Engineer: The target is an Arm DNA-binding domain-containing protein from Bacteroidales: MKSTFRILFLARWELQKENGQVPLCVRITIDGERVKFSLKSEVSGKIWDPKSGRAKGQTKEALQLNRYLDSIKGQMITHYHRLCEANEVVTATMVRDAFLGTDVKNNTSLLCSRNSTTGKKNLSALTWPSLHSTNMT

The starting binder is a nanobody, numbered sequentially along its chain: QVKLEESGGGLVQAGRSLRLSCAASEHLDSFDDLGWFRQAPGKERESVAVIDVKDGSTSYADSVKGRFTISRDNAKKTLYLQMNSLKPEDTAVYYCAAWDDTEPEAASWGQGTQVTVSS

Co-folded model of the target and the binder:
Amino acid sequence: MKSTFRILFLARWELQKENGQVPLCVRITIDGERVKFSLKSEVSGKIWDPKSGRAKGQTKEALQLNRYLDSIKGQMITHYHRLCEANEVVTATMVRDAFLGTDVKNNTSLLCSRNSTTGKKNLSALTWPSLHSTNMT
Amino acid sequence: QVKLEESGGGLVQAGRSLRLSCAASEHLDSFDDLGWFRQAPGKERESVAVIDVKDGSTSYADSVKGRFTISRDNAKKTLYLQMNSLKPEDTAVYYCAAWDDTEPEAASWGQGTQVTVSS
Repeated sequence: MKSTFRILFLARWELQKENGQVPLCVRITIDGERVKFSLKSEVSGKIWDPKSGRAKGQTKEALQLNRYLDSIKGQMITHYHRLCEANEVVTATMVRDAFLGTDVKNNTSLLCSRNSTTGKKNLSALTWPSLHSTNMT
Repeated sequence: QVKLEESGGGLVQAGRSLRLSCAASEHLDSFDDLGWFRQAPGKERESVAVIDVKDGSTSYADSVKGRFTISRDNAKKTLYLQMNSLKPEDTAVYYCAAWDDTEPEAASWGQGTQVTVSS
């Protein structure tokens, strides 16, 4: 039976900044379990293609962002494969924690305390607040 | 085509509370995110509160954090916004919305409910 592993880059439009920049996050889905977390980066809303999860066009800005996203995707795929070699079951949470460098080999008791309600998300109207109010990578 | 209907708005004195409701014509699980937005006269619509359908995490605008709470009841197909310690700055038409993560626009919006906070 084939396991599914999907990576999708998303713009958080509800957090768009006054200057038009939109924070980016990534959604990882493995066998129906999914997580979303911040990439600590942003993109002009004018160039983002939400269906493809990439920047549109051939400007330096768009090409540089897409190269960065490809690098992130490659890192996540590498973590996924490594985790599959070591574990019978790999979850989206495990890939996130490996990518963020927050996994703990023997005990995940700290995992629960660092991912919820960090208080960094902002949804004001001028809402699309500035300066990376999302969780760090 | 999902229908969303807001209710619970009205005129209220500053410092008091209101609870807004948003009734949906289908299960809330059909979407990735649910949220409340508001628009004051002459201003752009702004995000107020969002809940992720899958993991239940919530996010709030800084101006309402600690005062407003988003929640839902899947059995009743209803999204709520508890609005405490209201301020005149909260005066707006409030809309509920449902959307998928890949869309810049909501799949569906309600018609809006007016909240007016008097000083």

Where do they meet?

Analyst: On target strands bearing Leu10, Arg27, Arg34 and Lys36, and loops bearing Arg12, Trp13, Glu14 and Pro50. The binder faces them with Asp32 and Asp33 in CDR1, Asp52 and Lys54 in CDR2, and Asp101 through Pro104 in CDR3. All structures and outcomes here are computed, not measured.

Engineer: Does T102P/E103G raise, lower or preserve binding?

Analyst: It lowers predicted binding sharply. In the parent sequence, CDR3's Thr102 grazes target Leu8, Leu10 and Pro50, while Glu103 forms a salt bridge with target Lys51. The mutant has no reliable pose. Proline restricts a backbone and glycine loosens it, so a reshaped loop is one possible cause.

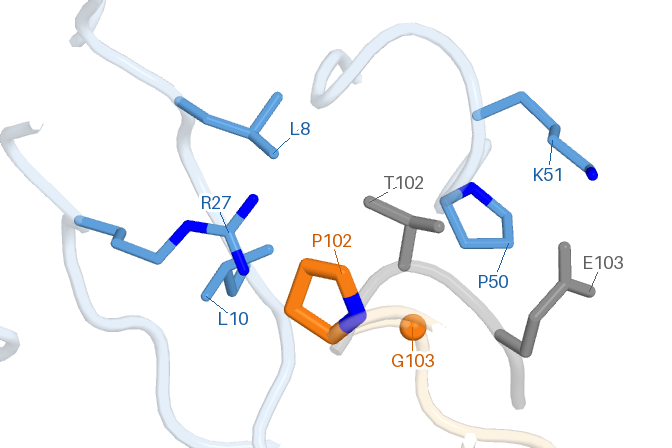
T102P/E103G laid onto the parent pose near target Leu10, Pro50 and Lys51, with old side chains gray, new ones orange and target residues blue. Throughout, dashed lines are the polar contacts of just the one model drawn; some don't hold up in repeat predictions, and the text doesn't count them.

Engineer: What does D32Q/D101H do to affinity?

Analyst: Predicted affinity falls steeply. Binder Asp32 pairs with target Arg27 and Arg34, and binder Asp101 with target Arg27 and Lys36. Both swaps remove negative charge facing this basic patch, which may be why the mutant cannot be placed with confidence.

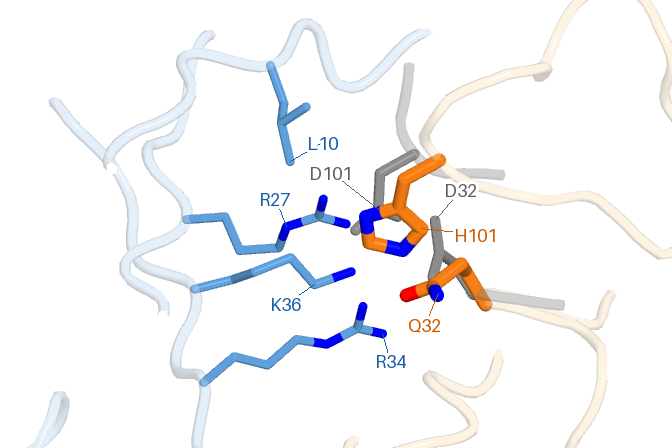
D32Q/D101H overlaid on the parent pose, with target Arg27, Arg34 and Lys36.

Engineer: Should S59Q bind worse than the parent sequence?

Analyst: No, it is expected to bind about the same. Ser59 in CDR2 only brushes target Arg12. The longer glutamine makes a hydrogen bond to it and the pose shifts, but with no clear benefit, so serine stays.

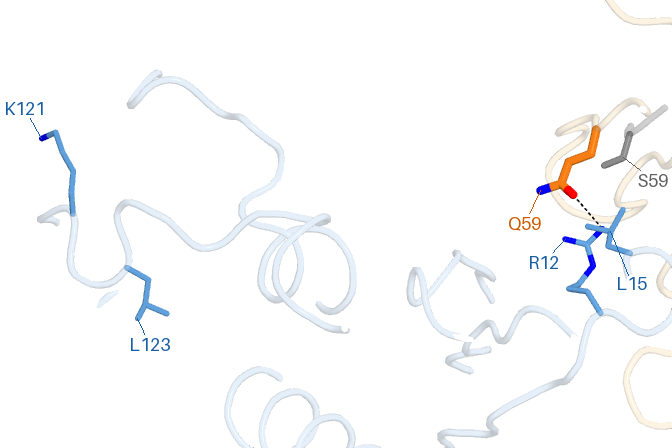
S59Q beside target Arg12 and Leu15.

Engineer: Is D33Q/P104I a gain-of-binding mutant?

Analyst: No, it is predicted to lose heavily. Binder Asp33 forms a salt bridge with target Lys36, and binder Pro104 rests against target Trp13 and Pro50. The mutant changes both a charge pair and a packing contact, and without a dependable pose I cannot say which matters more.

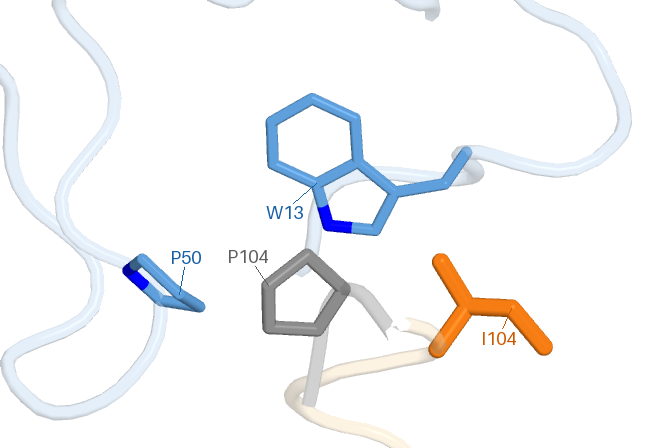
P104I superimposed on the parent pose near target Trp13 and Pro50.

Engineer: Is binding lost with D33I/S59T?

Analyst: Yes, modelled binding declines greatly, and no convincing pose remains. Isoleucine cannot replace binder Asp33 as a polar partner for target Lys36. That seems a likelier cause than the conservative swap beside target Arg12, though neither is isolated.

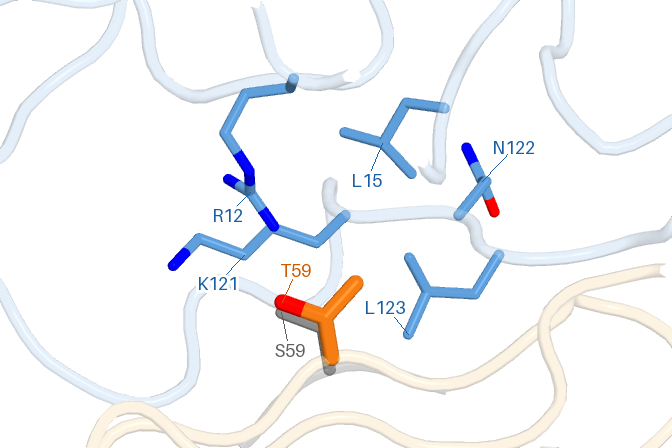
S59T laid onto the parent pose near target Arg12 and Leu15.

Engineer: I only have budget for mutants that improve binding. Does D101Y qualify?

Analyst: It doesn't; predicted binding goes far down. Binder Asp101 packs against target Leu10 and Lys36 while pairing its charge with Arg27 and Lys36. Tyrosine is neutral and much bulkier, and the pose becomes uncertain. This single swap suggests that the spot needs a small acid.

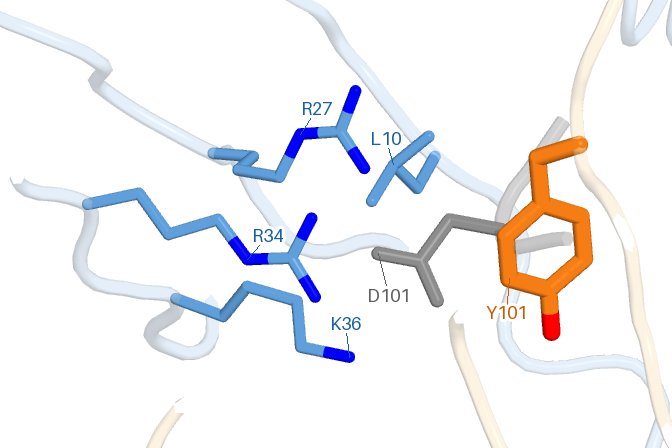
D101Y overlaid on the parent pose among target Leu10, Arg27, Arg34 and Lys36.

Engineer: Does D52Q raise binding, lower it or preserve it?

Analyst: It lowers it greatly in the prediction. Asp52 in CDR2 forms salt bridges with target Arg34 and Lys36, whereas the mutant has no trustworthy placement. Glutamine can hydrogen-bond, but a longer, uncharged side chain is apparently a poor substitute here.

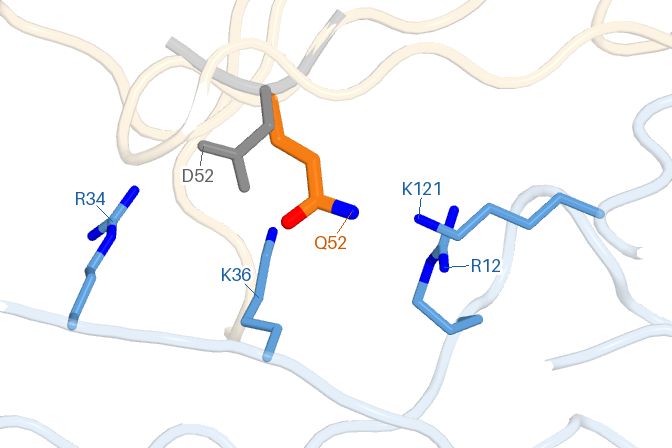
D52Q superimposed on the parent pose beside target Arg34 and Lys36.

Engineer: Tell me what D32E/K54R does to affinity.

Analyst: Computed affinity drops a long way, although both charges are conserved. Binder Asp32 bridges to target Arg27 and Arg34, and binder Lys54 lies against that same Arg34. The mutant's pose is unresolved. Length or shape may matter as well as charge, at either position.

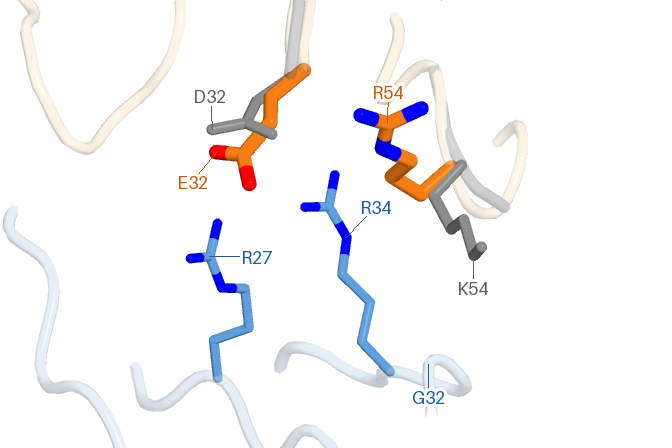
D32E/K54R laid onto the parent pose with target Arg27, Gly32 and Arg34.

Engineer: In deciding what to keep, should I expect S59E/P104W to bind worse?

Analyst: No, it is predicted to bind better, and it becomes the parent sequence. Binder Glu59 turns a glancing contact with target Arg12 into a salt bridge. Binder Trp104 lays its broad ring against target Trp13 and Glu14, where proline meets Trp13 and Pro50. The pose shifts: binder Asp55 gains a hydrogen bond to the backbone of target Lys36, and framework Ser47 leaves target Glu14. Either swap could supply the gain.

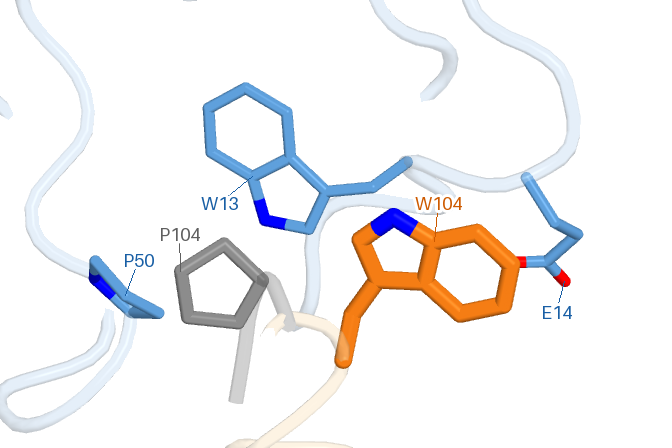
P104W with target Trp13, Glu14 and Pro50.

Engineer: Should K54E count as a gain of binding?

Analyst: No, it shows a large predicted loss. Binder Glu54 still packs against target Arg34, but the pose moves and binder Asp55 loses its hydrogen bond to the target backbone. An acid beside arginine looks attractive, yet repulsion from target Glu33 or the binder's own nearby aspartates may outweigh that.

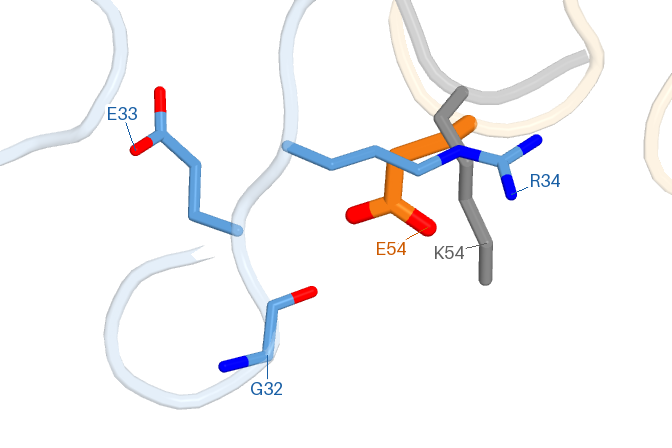
K54E beside target Gly32, Glu33 and Arg34.

Engineer: Is binding lost with D33N/E103Q?

Analyst: No, modelled binding improves, and both swaps carry forward. Binder Asn33 holds target Lys36 by a hydrogen bond in place of a salt bridge. Binder Glu103 by now only skims target Lys51, and Gln103 has no lasting contact. Binder Asp55's hydrogen bond also goes. These contacts don't explain the gain, though shedding surplus negative charge might.

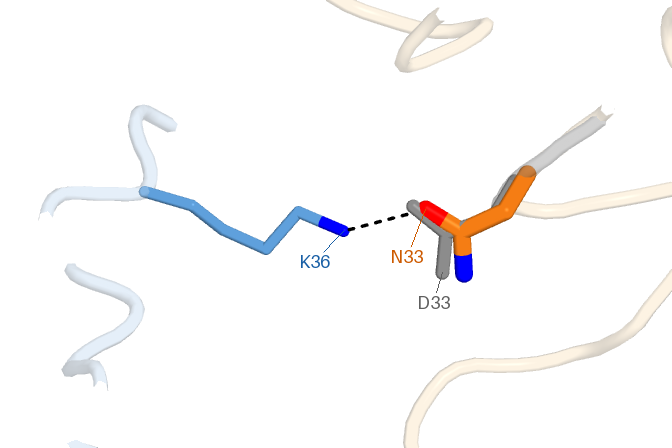
D33N next to target Lys36.

Engineer: If I pay only for improvements, does K54R/D101L qualify?

Analyst: It doesn't; expected binding is far weaker. Binder Leu101 keeps the packing against target Leu10 and Lys36, but loses the aspartate's salt bridges, which in this parent reach Arg27, Arg34 and Lys36. Binder Arg54 loses steady contact with target Arg34, the pose shifts, and binder Asp32 and Asn33 lose their polar contacts. Packing alone at 101 seems insufficient, though Arg54 may share the blame.

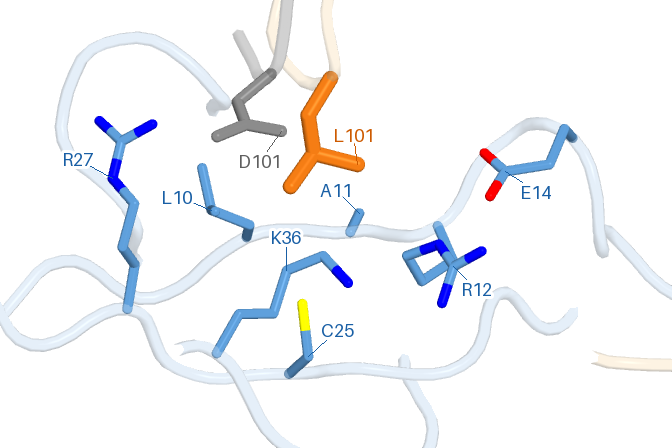
D101L among target Leu10, Arg27 and Lys36.

Engineer: Is binding raised, lowered or preserved by D55E/D101V?

Analyst: Much lowered, by prediction, with no credible pose. Asp55 in CDR2 only lightly meets target Arg34, Val35 and Lys36. Valine cannot make binder Asp101's salt bridges, so I suspect that swap more.

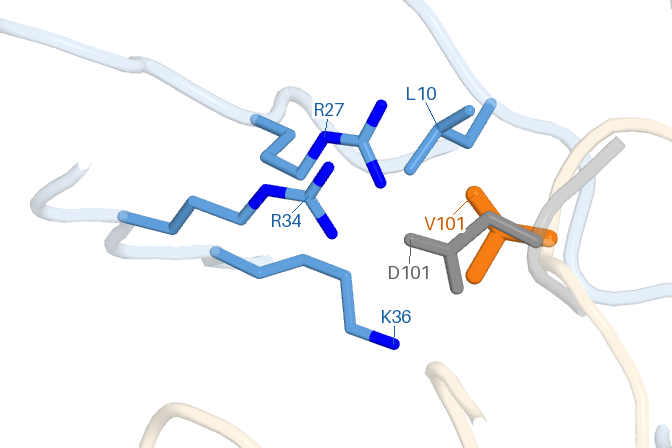
D101V with target Leu10, Arg27, Arg34 and Lys36.

Engineer: What happens to affinity with D52Q/D101S?

Analyst: It is predicted to plunge, and the mutant has no settled placement. Binder Asp52 and Asp101 both pair with target Lys36, and both become neutral. Since D52Q is damaging alone in the starting sequence, this says little about serine itself.

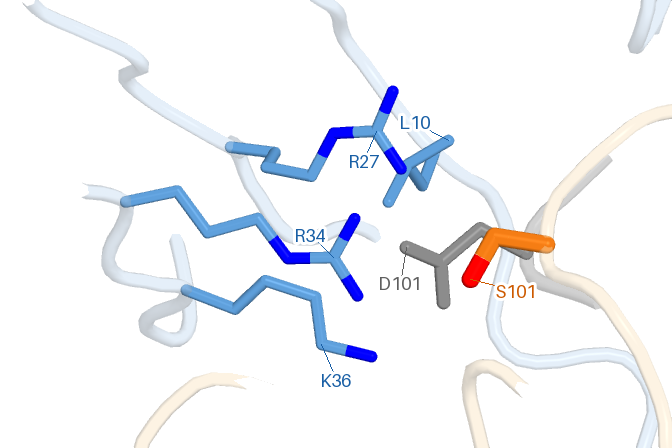
D101S overlaid on the parent pose near target Arg27, Arg34 and Lys36.

Engineer: Should W104P bind worse than the parent sequence?

Analyst: Yes, it is expected to bind worse. The restored proline packs against target Trp13 and Pro50, giving up Glu14. Framework Ser47 returns to target Glu14, while binder Asp101 stops packing against target Lys36. This reversal isolates a benefit from Trp104, plausibly its larger surface, so tryptophan stays.

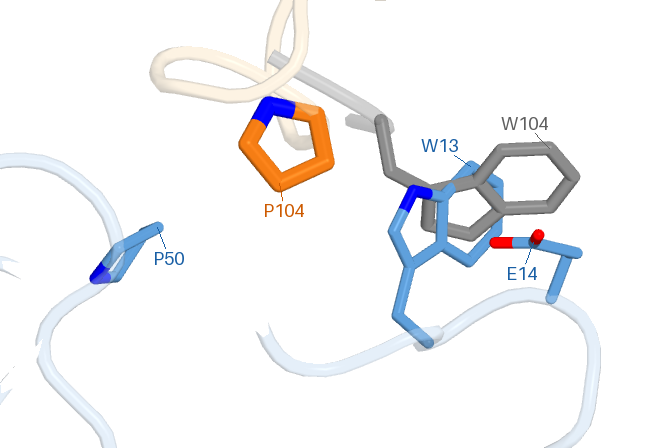
W104P beside target Trp13, Glu14 and Pro50.

Engineer: Does D32Y/E59R gain binding?

Analyst: No, the computed loss is large, and the pose is in doubt. Tyrosine removes binder Asp32's charge pairing with target Arg27 and Arg34. Arginine replaces binder Glu59 with a positive charge that could repel target Arg12. Either might be responsible.

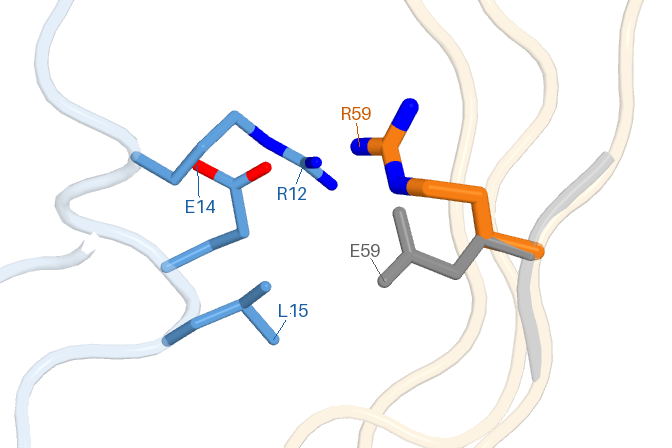
E59R laid onto the parent pose near target Arg12, Glu14 and Leu15.

Engineer: Is binding lost with K54Y?

Analyst: No, a gain is predicted, and the swap is kept. Like lysine, binder Tyr54 packs against target Arg34, but it also hydrogen-bonds to the backbone of target Gly32 and Arg34. Those bonds probably outweigh binder Asp52's lost packing against target Lys36.

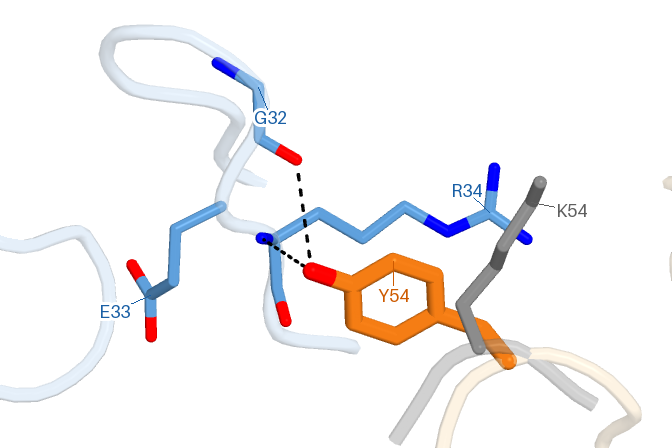
K54Y with target Gly32, Glu33 and Arg34.

Engineer: Which design comes out best overall?

Analyst: The one carrying D33N/K54Y/S59E/E103Q/P104W: QVKLEESGGGLVQAGRSLRLSCAASEHLDSFDNLGWFRQAPGKERESVAVIDVYDGSTEYADSVKGRFTISRDNAKKTLYLQMNSLKPEDTAVYYCAAWDDTQWEAASWGQGTQVTVSS

It is predicted to bind far better than the start, with a confidently modelled interface.

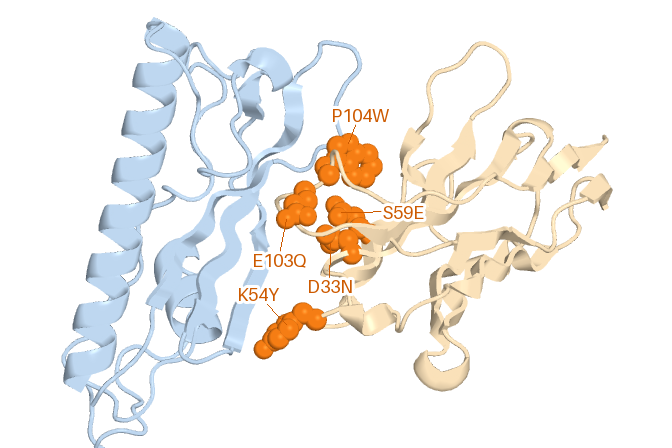
The final complex, with the target pale blue, the binder pale orange and side chains that differ from the start as orange spheres.

Engineer: So what does this target want from a binder?

Analyst: The predictions favor short acids facing target Arg27, Arg34 and Lys36. Single swaps support binder Asp52 and Asp101, while the case for Asp32 rests on paired swaps. Neutral Asn33 is enough as a further partner for target Lys36.

Around that core they favor aromatics: binder Tyr54 to pack and reach the target backbone, and Trp104 against target Trp13 and Glu14, with binder Phe37 and Trp99 also packing against Glu14. Binder Glu59 suits target Arg12, though its share is not isolated. They disfavor neutralizing the core aspartates or putting glutamate at binder position 54, and, less certainly, lengthening Asp32, making position 33 hydrophobic, or placing proline and glycine at 102 and 103.